# A nanobody against a YolD-like protein

The surface this nanobody covers combines a helix, where glutamates sit among hydrophobic side chains, with a neighbouring strand and short helical turns. It belongs to a YolD-like family protein from Schinkia azotoformans. All structures here are computed, so read every effect on binding as a prediction rather than a measurement.

Target: MIKDRGTKKWVAMMLPEHVGMVKQSWKDAEKLPKPILDEQALEEIERSILEANETKSELIITYWENGAFKNIIGHVHSIITHQKAIRIEDKFEMRHTVKFSDIIDIRLN

Starting nanobody: QVQLVESGGGLVQPGRSLRLSCAASGYTGSFLQMAWYRQAPGKQRELVASIFSGGNTYYADSVKGRFTISRDNGKNTVYLQMNSLKPEDTAVYYCNVGITGYWGQGTQVTVSS

Here is the predicted structure of the unmutated complex.
Amino acid sequence: MIKDRGTKKWVAMMLPEHVGMVKQSWKDAEKLPKPILDEQALEEIERSILEANETKSELIITYWENGAFKNIIGHVHSIITHQKAIRIEDKFEMRHTVKFSDIIDIRLN
Amino acid sequence: QVQLVESGGGLVQPGRSLRLSCAASGYTGSFLQMAWYRQAPGKQRELVASIFSGGNTYYADSVKGRFTISRDNGKNTVYLQMNSLKPEDTAVYYCNVGITGYWGQGTQVTVSS
């Protein structure tokens, strides 16, 4: 369960220098700004998705949604290329669609 | 650095065919997705077709049944076979690859009598 203290610590480890803007976002109902990933980070995310899909490995995906960071743990279900999105199926067989542009980090579990 | 080189554009008569190619270099892995976009003068760039690493494809309604996208994962190359070309297909065609969204320089396709 992500709490404010845990979310803040986790965000600081995962985000580049944009974490310093969080104080300004509190005026907007405590929403966090969406980070902008550099080219290398995006390439690493792509490699992780490809590896997980090929090996059928479980992923831990951190993504930004409406001012907050969220996690999904699951397997690649499908890629929706025209929407530039990935569909993840969790252990409850629920499906989640996340746009590539909203992904902050991916780790193989 | 990833570099994309499109080729295969040209001037053709309506009803004829062209095959576009886009080769990526400077990247040692595979791309999750590869796609073709086009932009006609005065219009916004639009998605024409896309293909993901597993082979699934998407086509814009305006090109379904006439265009075919394919890829060669061993060469990081994406192709667009364009059959039954119409004047409305006239545009600069761009390839776009990966979740990073690398763009090629574009290749002109002109369909005219």
């Amino acid at each position: 369960m992500i709490k404010d203290r845990g979310t803040k610590k986790w965000v600081a480890m995962m985000l580049p220098e944009h974490v310093g803007m969080v104080k300004q976002s509190w005026k907007d109902a405590e929403k966090l700004p969406k980070p902008i990933l550099d080219e290398q980070a995006l390439e690493e995310i792509e490699r992780s998705i490809l590896e997980a899909n090929e090996t059928k490995s479980e992923l831990i995906i951190t993504y930004w949604e409406n001012g907050a960071f969220k996690n999904i743990i699951g397997h690649v279900h499908s890629i929706i290329t025209h929407q530039k999105a990935i569909r993840i199926e969790d252990k409850f067989e629920m499906r989640h669609t996340v746009k590539f542009s909203d992904i902050i980090d991916i780790r193989l579990n | 650095q990833v570099q994309l080189v499109e080729s295969g554009g040209g001037l053709v008569q309506p009803g004829r065919s062209l095959r576009l190619s886009c080769a990526a270099s400077g990247y040692t892995g595979s791309f999750l997705q590869m796609a073709w976009y086009r932009q006609a003068p005065g219009k916004q760039r639009e998605l024409v077709a896309s293909i993901f690493s597993g082979g699934n494809t998407y086509y814009a309604d305006s090109v379904k049944g006439r265009f075919t996208i394919s890829r060669d994962n061993g060469k990081n190359t994406v192709y667009l076979q364009m059959n039954s070309l119409k004047p409305e297909d006239t545009a600069v065609y761009y390839c776009n690859v990966g979740i990073t969204g690398y763009w090629g320089q574009g290749t002109q396709v002109t369909v005219s009598s």

Numbering runs sequentially along each chain, without an antibody numbering scheme. Each step mutates the template, meaning the best nanobody so far, and is compared with it.

## The binder loops along the helix and strand

Step 1. In CDR3, Thr100 rests on target Glu39 and Leu42, while Tyr102 touches target Glu39 and hydrogen-bonds to Glu43. How would you describe the impact of p.Thr100His with p.Tyr102Asp?

Result: Negative, the prediction says. No reliable pose emerges. Aspartate may be repelled by the glutamates, though histidine could share the blame.

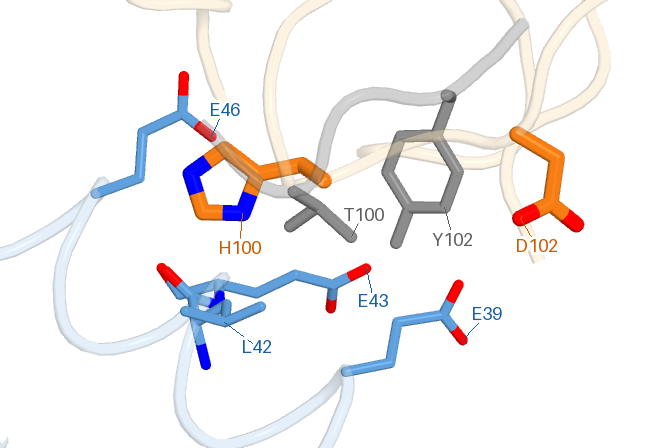
p.Thr100His and p.Tyr102Asp overlaid on the template's pose near target Glu39, Leu42 and Glu43, with old side chains gray, new ones orange and target residues blue. Dashes in these pictures mark polar contacts in a single prediction; a bond that most other predictions lack is treated as absent in the text.

Step 2. Leu32 in CDR1 nestles among target Glu46, Ile49, Leu50, Ile79 and Phe100, its backbone hydrogen-bonding to Glu46. Tyr58 in CDR2 lies against target His82. Is p.Leu32Trp with p.Tyr58Phe favourable?

Result: No, it is predicted to be unfavourable. The binder's placement becomes uncertain. Tryptophan may overfill leucine's niche, but the lost hydroxyl could also matter.

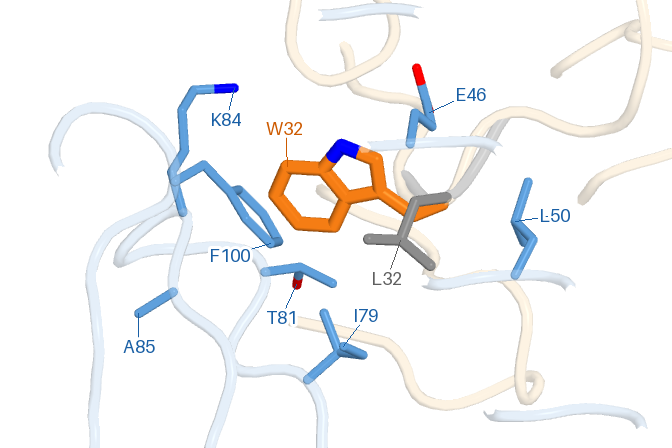
p.Leu32Trp overlaid on the template's pose near target Glu46, Leu50, Ile79 and Phe100.

Step 3. What does p.Leu32Tyr alone do to binding, replacing that same enclosed leucine?

Result: It weakens predicted binding, leaving no dependable pose. This largely hydrophobic niche probably suits a compact, flexible side chain better than a broad ring.

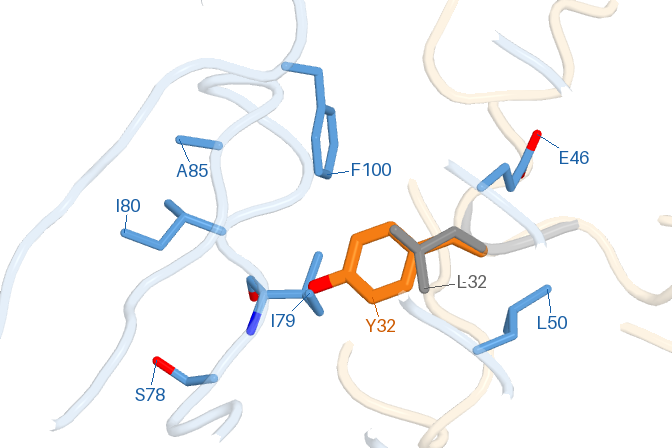
p.Leu32Tyr overlaid on the template's pose near target Glu46, Leu50, Ile79 and Phe100.

Step 4. Ile99 in CDR3 contacts target Leu42, Ile45, Glu46 and Phe100, with a backbone hydrogen bond to Glu46. Binder Thr100 meets target Glu39 and Leu42. What is the impact of p.Ile99Asn with p.Thr100Ile?

Result: Negative, by prediction. The complex is left unresolved. A polar amide plausibly fits this oily patch poorly, although neither mutation is tested alone.

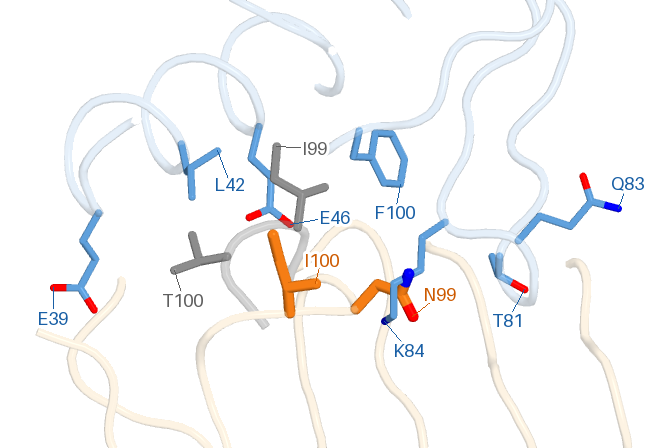
p.Ile99Asn and p.Thr100Ile overlaid on the template's pose near target Glu39, Leu42, Glu46 and Phe100.

Step 5. With Tyr58 against target His82 and Ile99 against the helix and target Phe100, would you call p.Tyr58Asn with p.Ile99Trp favourable?

Result: No, binding is expected to suffer. No pose can be trusted. Asparagine removes a ring contact and tryptophan adds considerable bulk; either could be responsible.

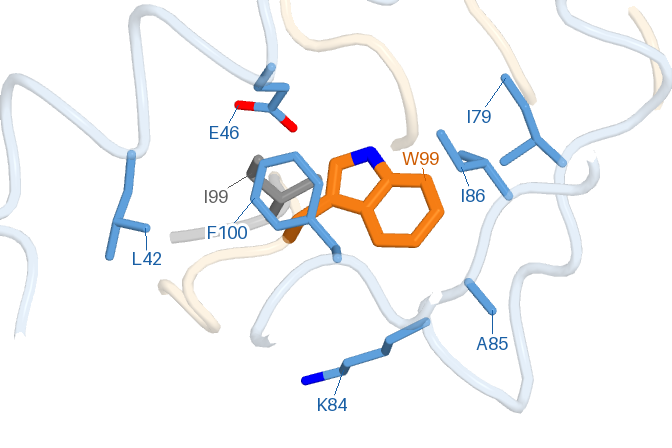
p.Ile99Trp with target Leu42, Glu46, Ile79 and Phe100.

Step 6. Leu32 fills its niche between helix and strand, whereas Ser53 in CDR2 only grazes target Leu50. What does p.Leu32Phe with p.Ser53Ile do?

Result: It weakens modelled binding, and the docking is uncertain. Every aromatic tried at binder position 32 fares poorly, suggesting a shape limit, though Ile53 may contribute here.

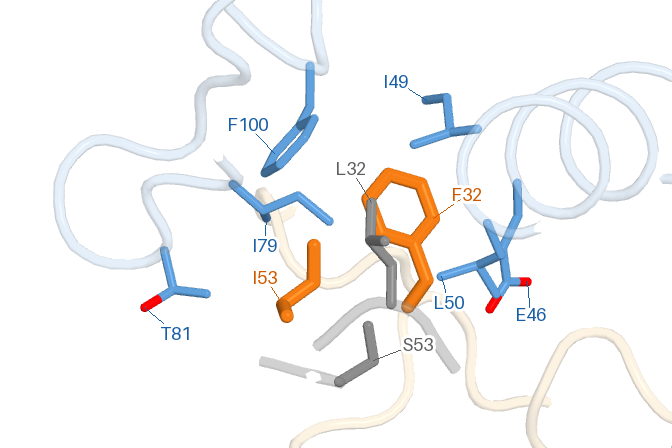
p.Leu32Phe and p.Ser53Ile with target Glu46, Ile49, Leu50 and Ile79.

## CDR3 and the CDR2 flank

Step 7. Gly98 in CDR3 just brushes target Glu46. How would you rate the impact of p.Gly98Pro?

Result: Negative in the model, with no convincing pose. So faint a contact explains little. Proline restricts the backbone, so its effect may depend on the surrounding residues.

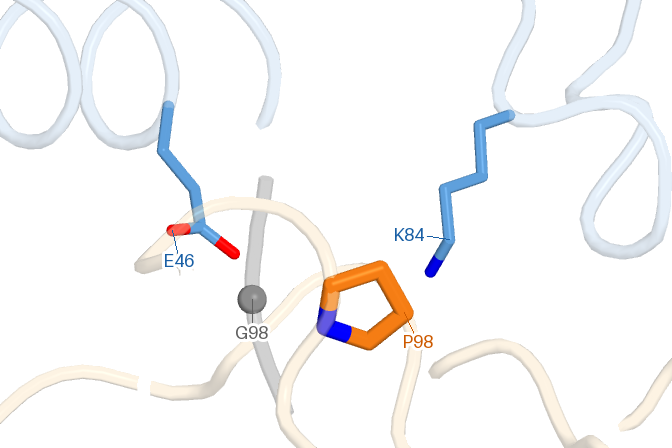
p.Gly98Pro overlaid on the template's pose near target Glu46 and Lys84.

Step 8. Ser53 skims target Leu50, and binder Thr100 sits on target Glu39 and Leu42. Is p.Ser53Lys with p.Thr100Tyr a favourable change?

Result: No, the prediction is unfavourable. The binder finds no clear position. Both side chains grow and might crowd the interface, but their effects cannot be separated.

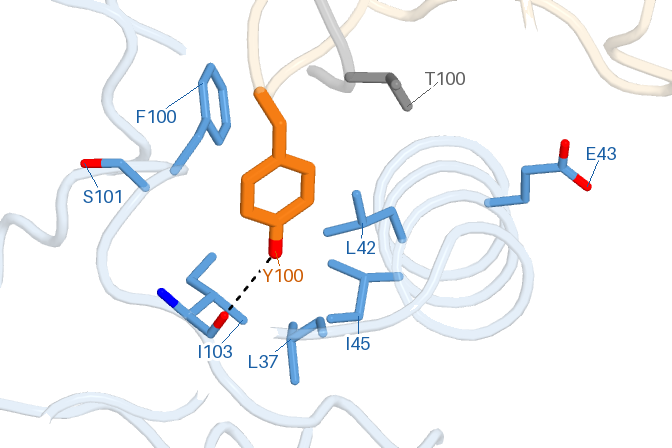
p.Thr100Tyr with target Leu42, Glu43, Ile45 and Phe100.

Step 9. Tyr58 meets target His82, and Tyr102 meets target Glu39 and Glu43. What do p.Tyr58Pro and p.Tyr102Met do together?

Result: They weaken predicted binding and leave the pose in doubt. Proline lacks the aromatic face and methionine the hydroxyl, so both flanks may lose their grip. The starting nanobody remains the template.

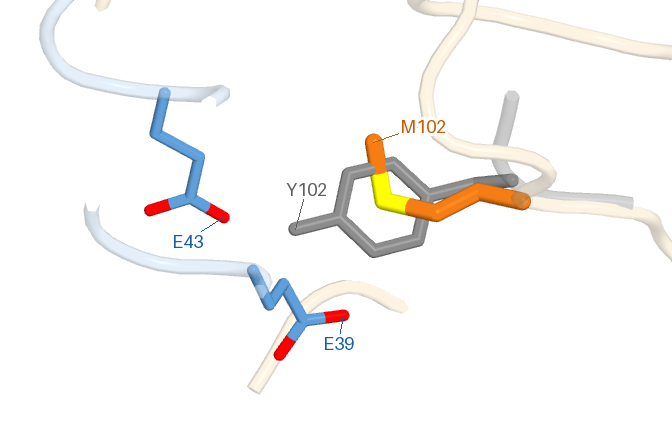
p.Tyr102Met overlaid on the template's pose near target Glu39 and Glu43.

## The strand side and the base of CDR3

Step 10. Gln33 in CDR1 makes only glancing contact with target Glu46 and Thr81. Phe52 in CDR2 covers target Ile79 and Thr81. What impact would you expect from p.Gln33Phe with p.Phe52Leu?

Result: Strongly positive, as computed, and both mutations enter the template. Phe33 presses on target Thr81 and Phe100, while Leu52 keeps Ile79. Binder Ser50 gains packing against target Thr81, and Ile99 loses target Ile45. The new ring probably fills hydrophobic space, perhaps with room made by the smaller leucine, but the credit belongs to the pair.

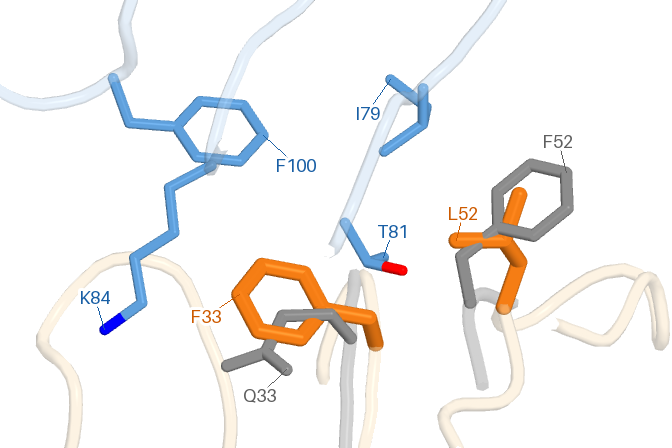
p.Gln33Phe and p.Phe52Leu with target Ile79, Thr81 and Phe100.

Step 11. Ser30 in CDR1 lightly touches target Glu46 and Leu50, and Asn96 at the base of CDR3 has no lasting target contact. Is p.Ser30Gly with p.Asn96Ile favourable?

Result: No, it is predicted to be highly unfavourable, with no credible pose. The old contacts do not explain this; altered loop shapes are one possibility.

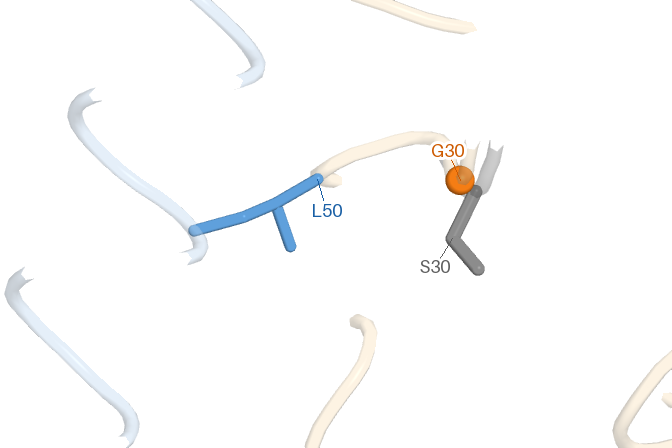
p.Ser30Gly with target Leu50.

Step 12. Phe33 lies on target Thr81 and Phe100. Ile99 now contacts target Glu46 and Phe100, keeping its backbone hydrogen bond. What does p.Phe33Tyr with p.Ile99Leu do?

Result: It weakens computed binding. Both replacements keep those contacts, and Leu99 adds target Ile45, so the contacts offer no explanation. Burying tyrosine's hydroxyl may carry a cost.

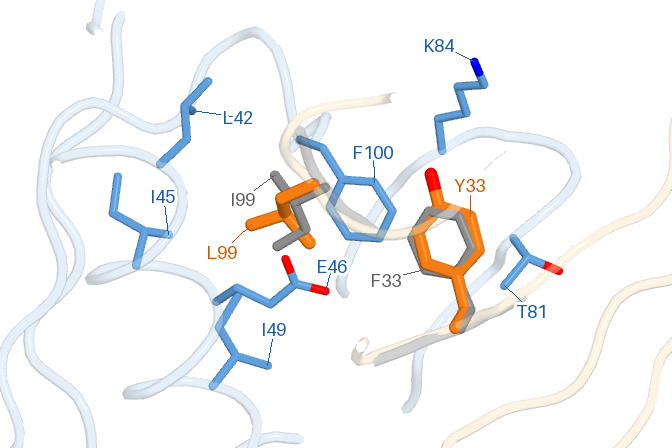
p.Phe33Tyr and p.Ile99Leu with target Ile45, Glu46, Thr81 and Phe100.

Step 13. Tyr58 rests on target His82, and Gly98 hardly reaches target Glu46. How would you describe the impact of p.Tyr58His with p.Gly98Phe?

Result: Strongly negative, according to the model. No firm pose remains. Histidine may replace tyrosine poorly, or phenylalanine may be too large for the glycine's place.

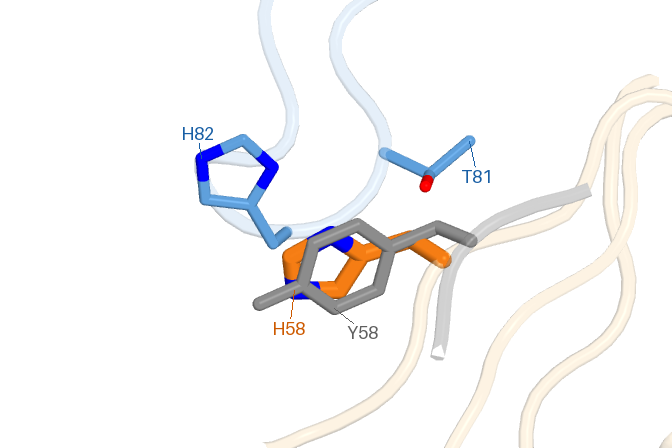
p.Tyr58His with target Thr81 and His82.

Step 14. Asn96 makes no regular contact, and Gly98 remains at the fringe of target Glu46. Could p.Asn96Tyr with p.Gly98Pro be favourable?

Result: Yes, favourable by prediction, and both are carried forward. Tyr96 lies against target Lys84 and Pro98 against target Phe100. Binder Phe33 gains target Ile79, and Ile99 regains Leu42 and Ile45. The hydrogen bonds from Ile99 to target Glu46 and from Tyr102 to target Glu43 disappear, so added packing seems to outweigh them. Proline alone hurt the prediction in step 7, suggesting that it needs Tyr96, the step 10 mutations, or both.

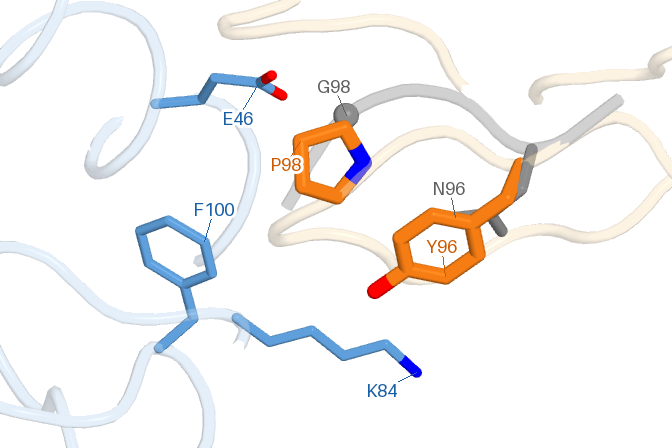
p.Asn96Tyr and p.Gly98Pro with target Glu46, Lys84 and Phe100.

Step 15. Phe33 now sits among target Ile79, Thr81 and Phe100. What does p.Phe33Tyr do by itself?

Result: It greatly weakens predicted binding, and the pose becomes unreliable. The only difference is a hydroxyl, which probably lacks room or a polar partner here. That would also fit step 12.

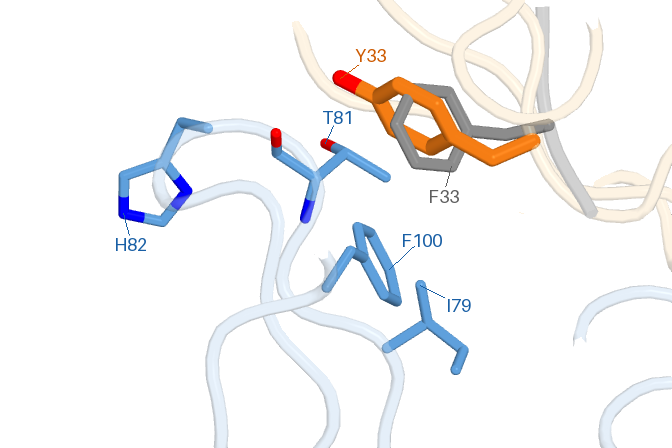
p.Phe33Tyr overlaid on the template's pose near target Ile79, Thr81 and Phe100.

Step 16. Leu32 spans the helix and strand, and Phe33 shares target Ile79 and Phe100 with it. What is the impact of p.Leu32Gly with p.Phe33Tyr?

Result: Strongly negative, the model suggests. The binder adopts a different pose, with Tyr33 on target Pro35, Phe69 and Ile104, and Gly32 skimming target Asp105 and Arg107. Removing leucine does not rescue the tyrosine and probably strips the original site of an anchor.

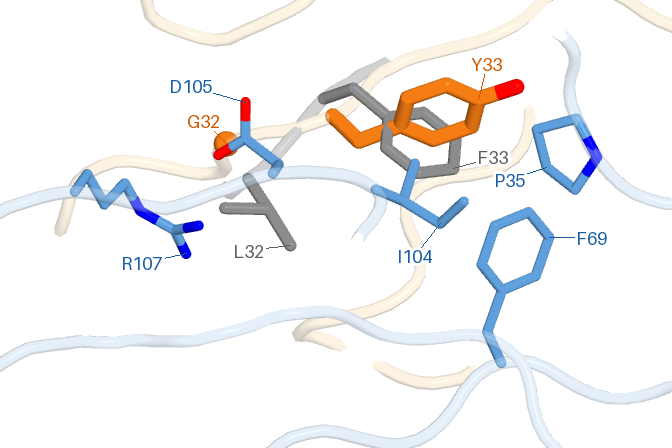
p.Leu32Gly and p.Phe33Tyr near target Pro35, Phe69 and Ile104, with the template overlaid on the variant's pose.

## The helix glutamates and the His82 edge

Step 17. Tyr102 now both touches and hydrogen-bonds to target Glu39. Is p.Tyr102Phe a favourable change?

Result: No, it is expected to be very unfavourable, with no settled pose. Phenylalanine keeps the ring but cannot donate a hydrogen bond, so the hydroxyl appears important beside this carboxylate.

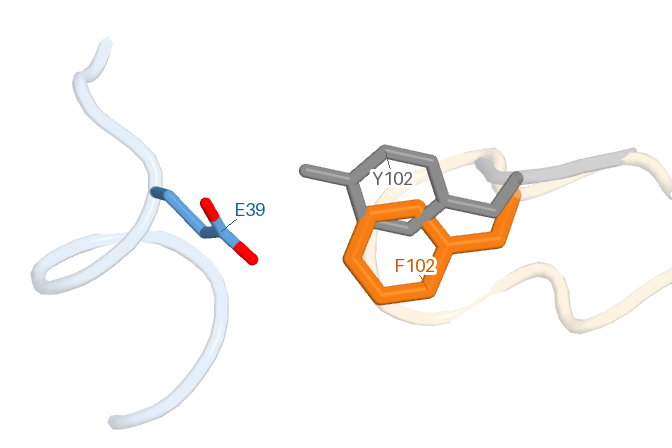
p.Tyr102Phe overlaid on the template's pose near target Glu39.

Step 18. Tyr27 in CDR1 leans on target Glu43. What does p.Tyr27Lys do to binding?

Result: It strengthens predicted binding and joins the template. Lys27 forms a salt bridge with target Glu46. A long, positive side chain likely complements this acidic helix better than a neutral ring.

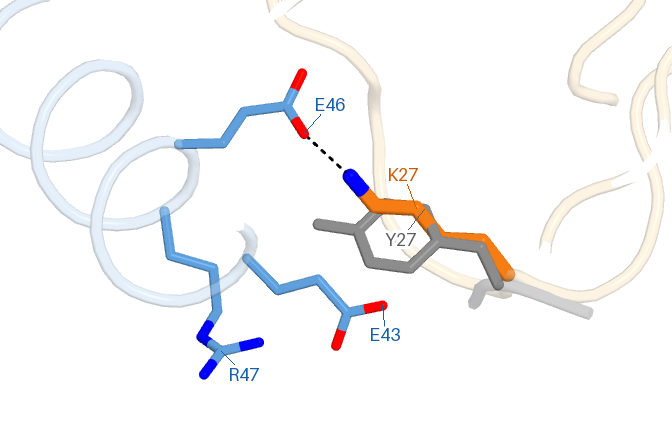
p.Tyr27Lys with target Glu43, Glu46 and Arg47.

Step 19. Lys27 pairs with target Glu46, and Tyr58 still lies on target His82. How would you judge the impact of p.Lys27Ala with p.Tyr58Ser?

Result: Strongly negative, as predicted, and no trustworthy pose survives. These short side chains presumably give up both the salt bridge and the ring contact, in unknown shares of the loss.

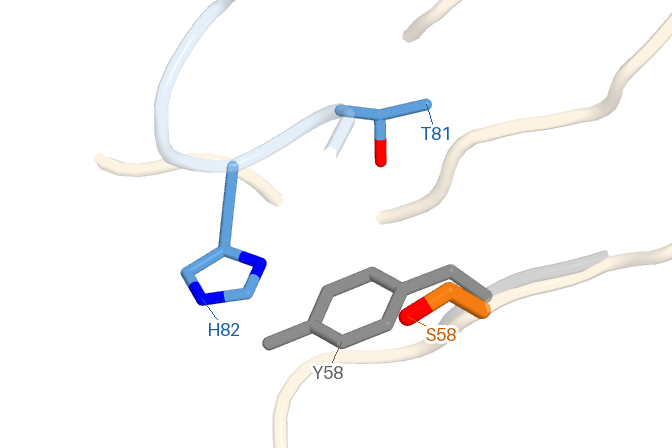
p.Tyr58Ser overlaid on the template's pose near target Thr81 and His82.

## What this target wants

The best design is the template from step 18, carrying p.Tyr27Lys, p.Gln33Phe, p.Phe52Leu, p.Asn96Tyr and p.Gly98Pro. It is predicted to bind far better than the start, and its interface is modelled with confidence.

Final nanobody: QVQLVESGGGLVQPGRSLRLSCAASGKTGSFLFMAWYRQAPGKQRELVASILSGGNTYYADSVKGRFTISRDNGKNTVYLQMNSLKPEDTAVYYCYVPITGYWGQGTQVTVSS

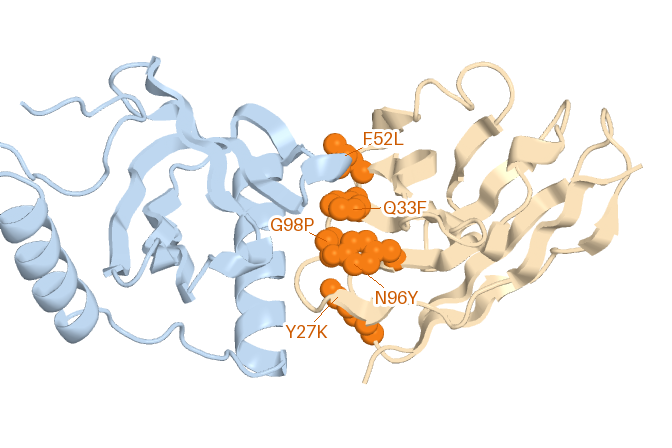
The final complex, with the target pale blue, the binder pale orange and side chains that differ from the start as orange spheres.

The predictions favor a closely fitted hydrophobic centre around target Ile79 and Phe100 and the adjoining helix. The binder supplies it with aliphatic Leu32, Leu52 and Ile99, aromatic Phe33, and Pro98, which is favored only in combination with other mutations.

Around that centre, they favor partners for the target's glutamates: positive Lys27 for Glu46, the hydroxyl of Tyr102 for Glu39, and the Leu32 backbone for Glu46. On the other flank, binder Tyr96 meets target Lys84, Ser50 hydrogen-bonds to target Thr81, and Tyr58 and framework Leu47 cover target His82.

The clearest things to avoid, each tested alone, are tyrosine at binder position 32 or 33 and loss of the hydroxyl at 102. Other aromatics at 32 and all replacements at binder positions 58, 99 and 100 also fare worse in the predictions, but only as parts of pairs, so those warnings are less certain.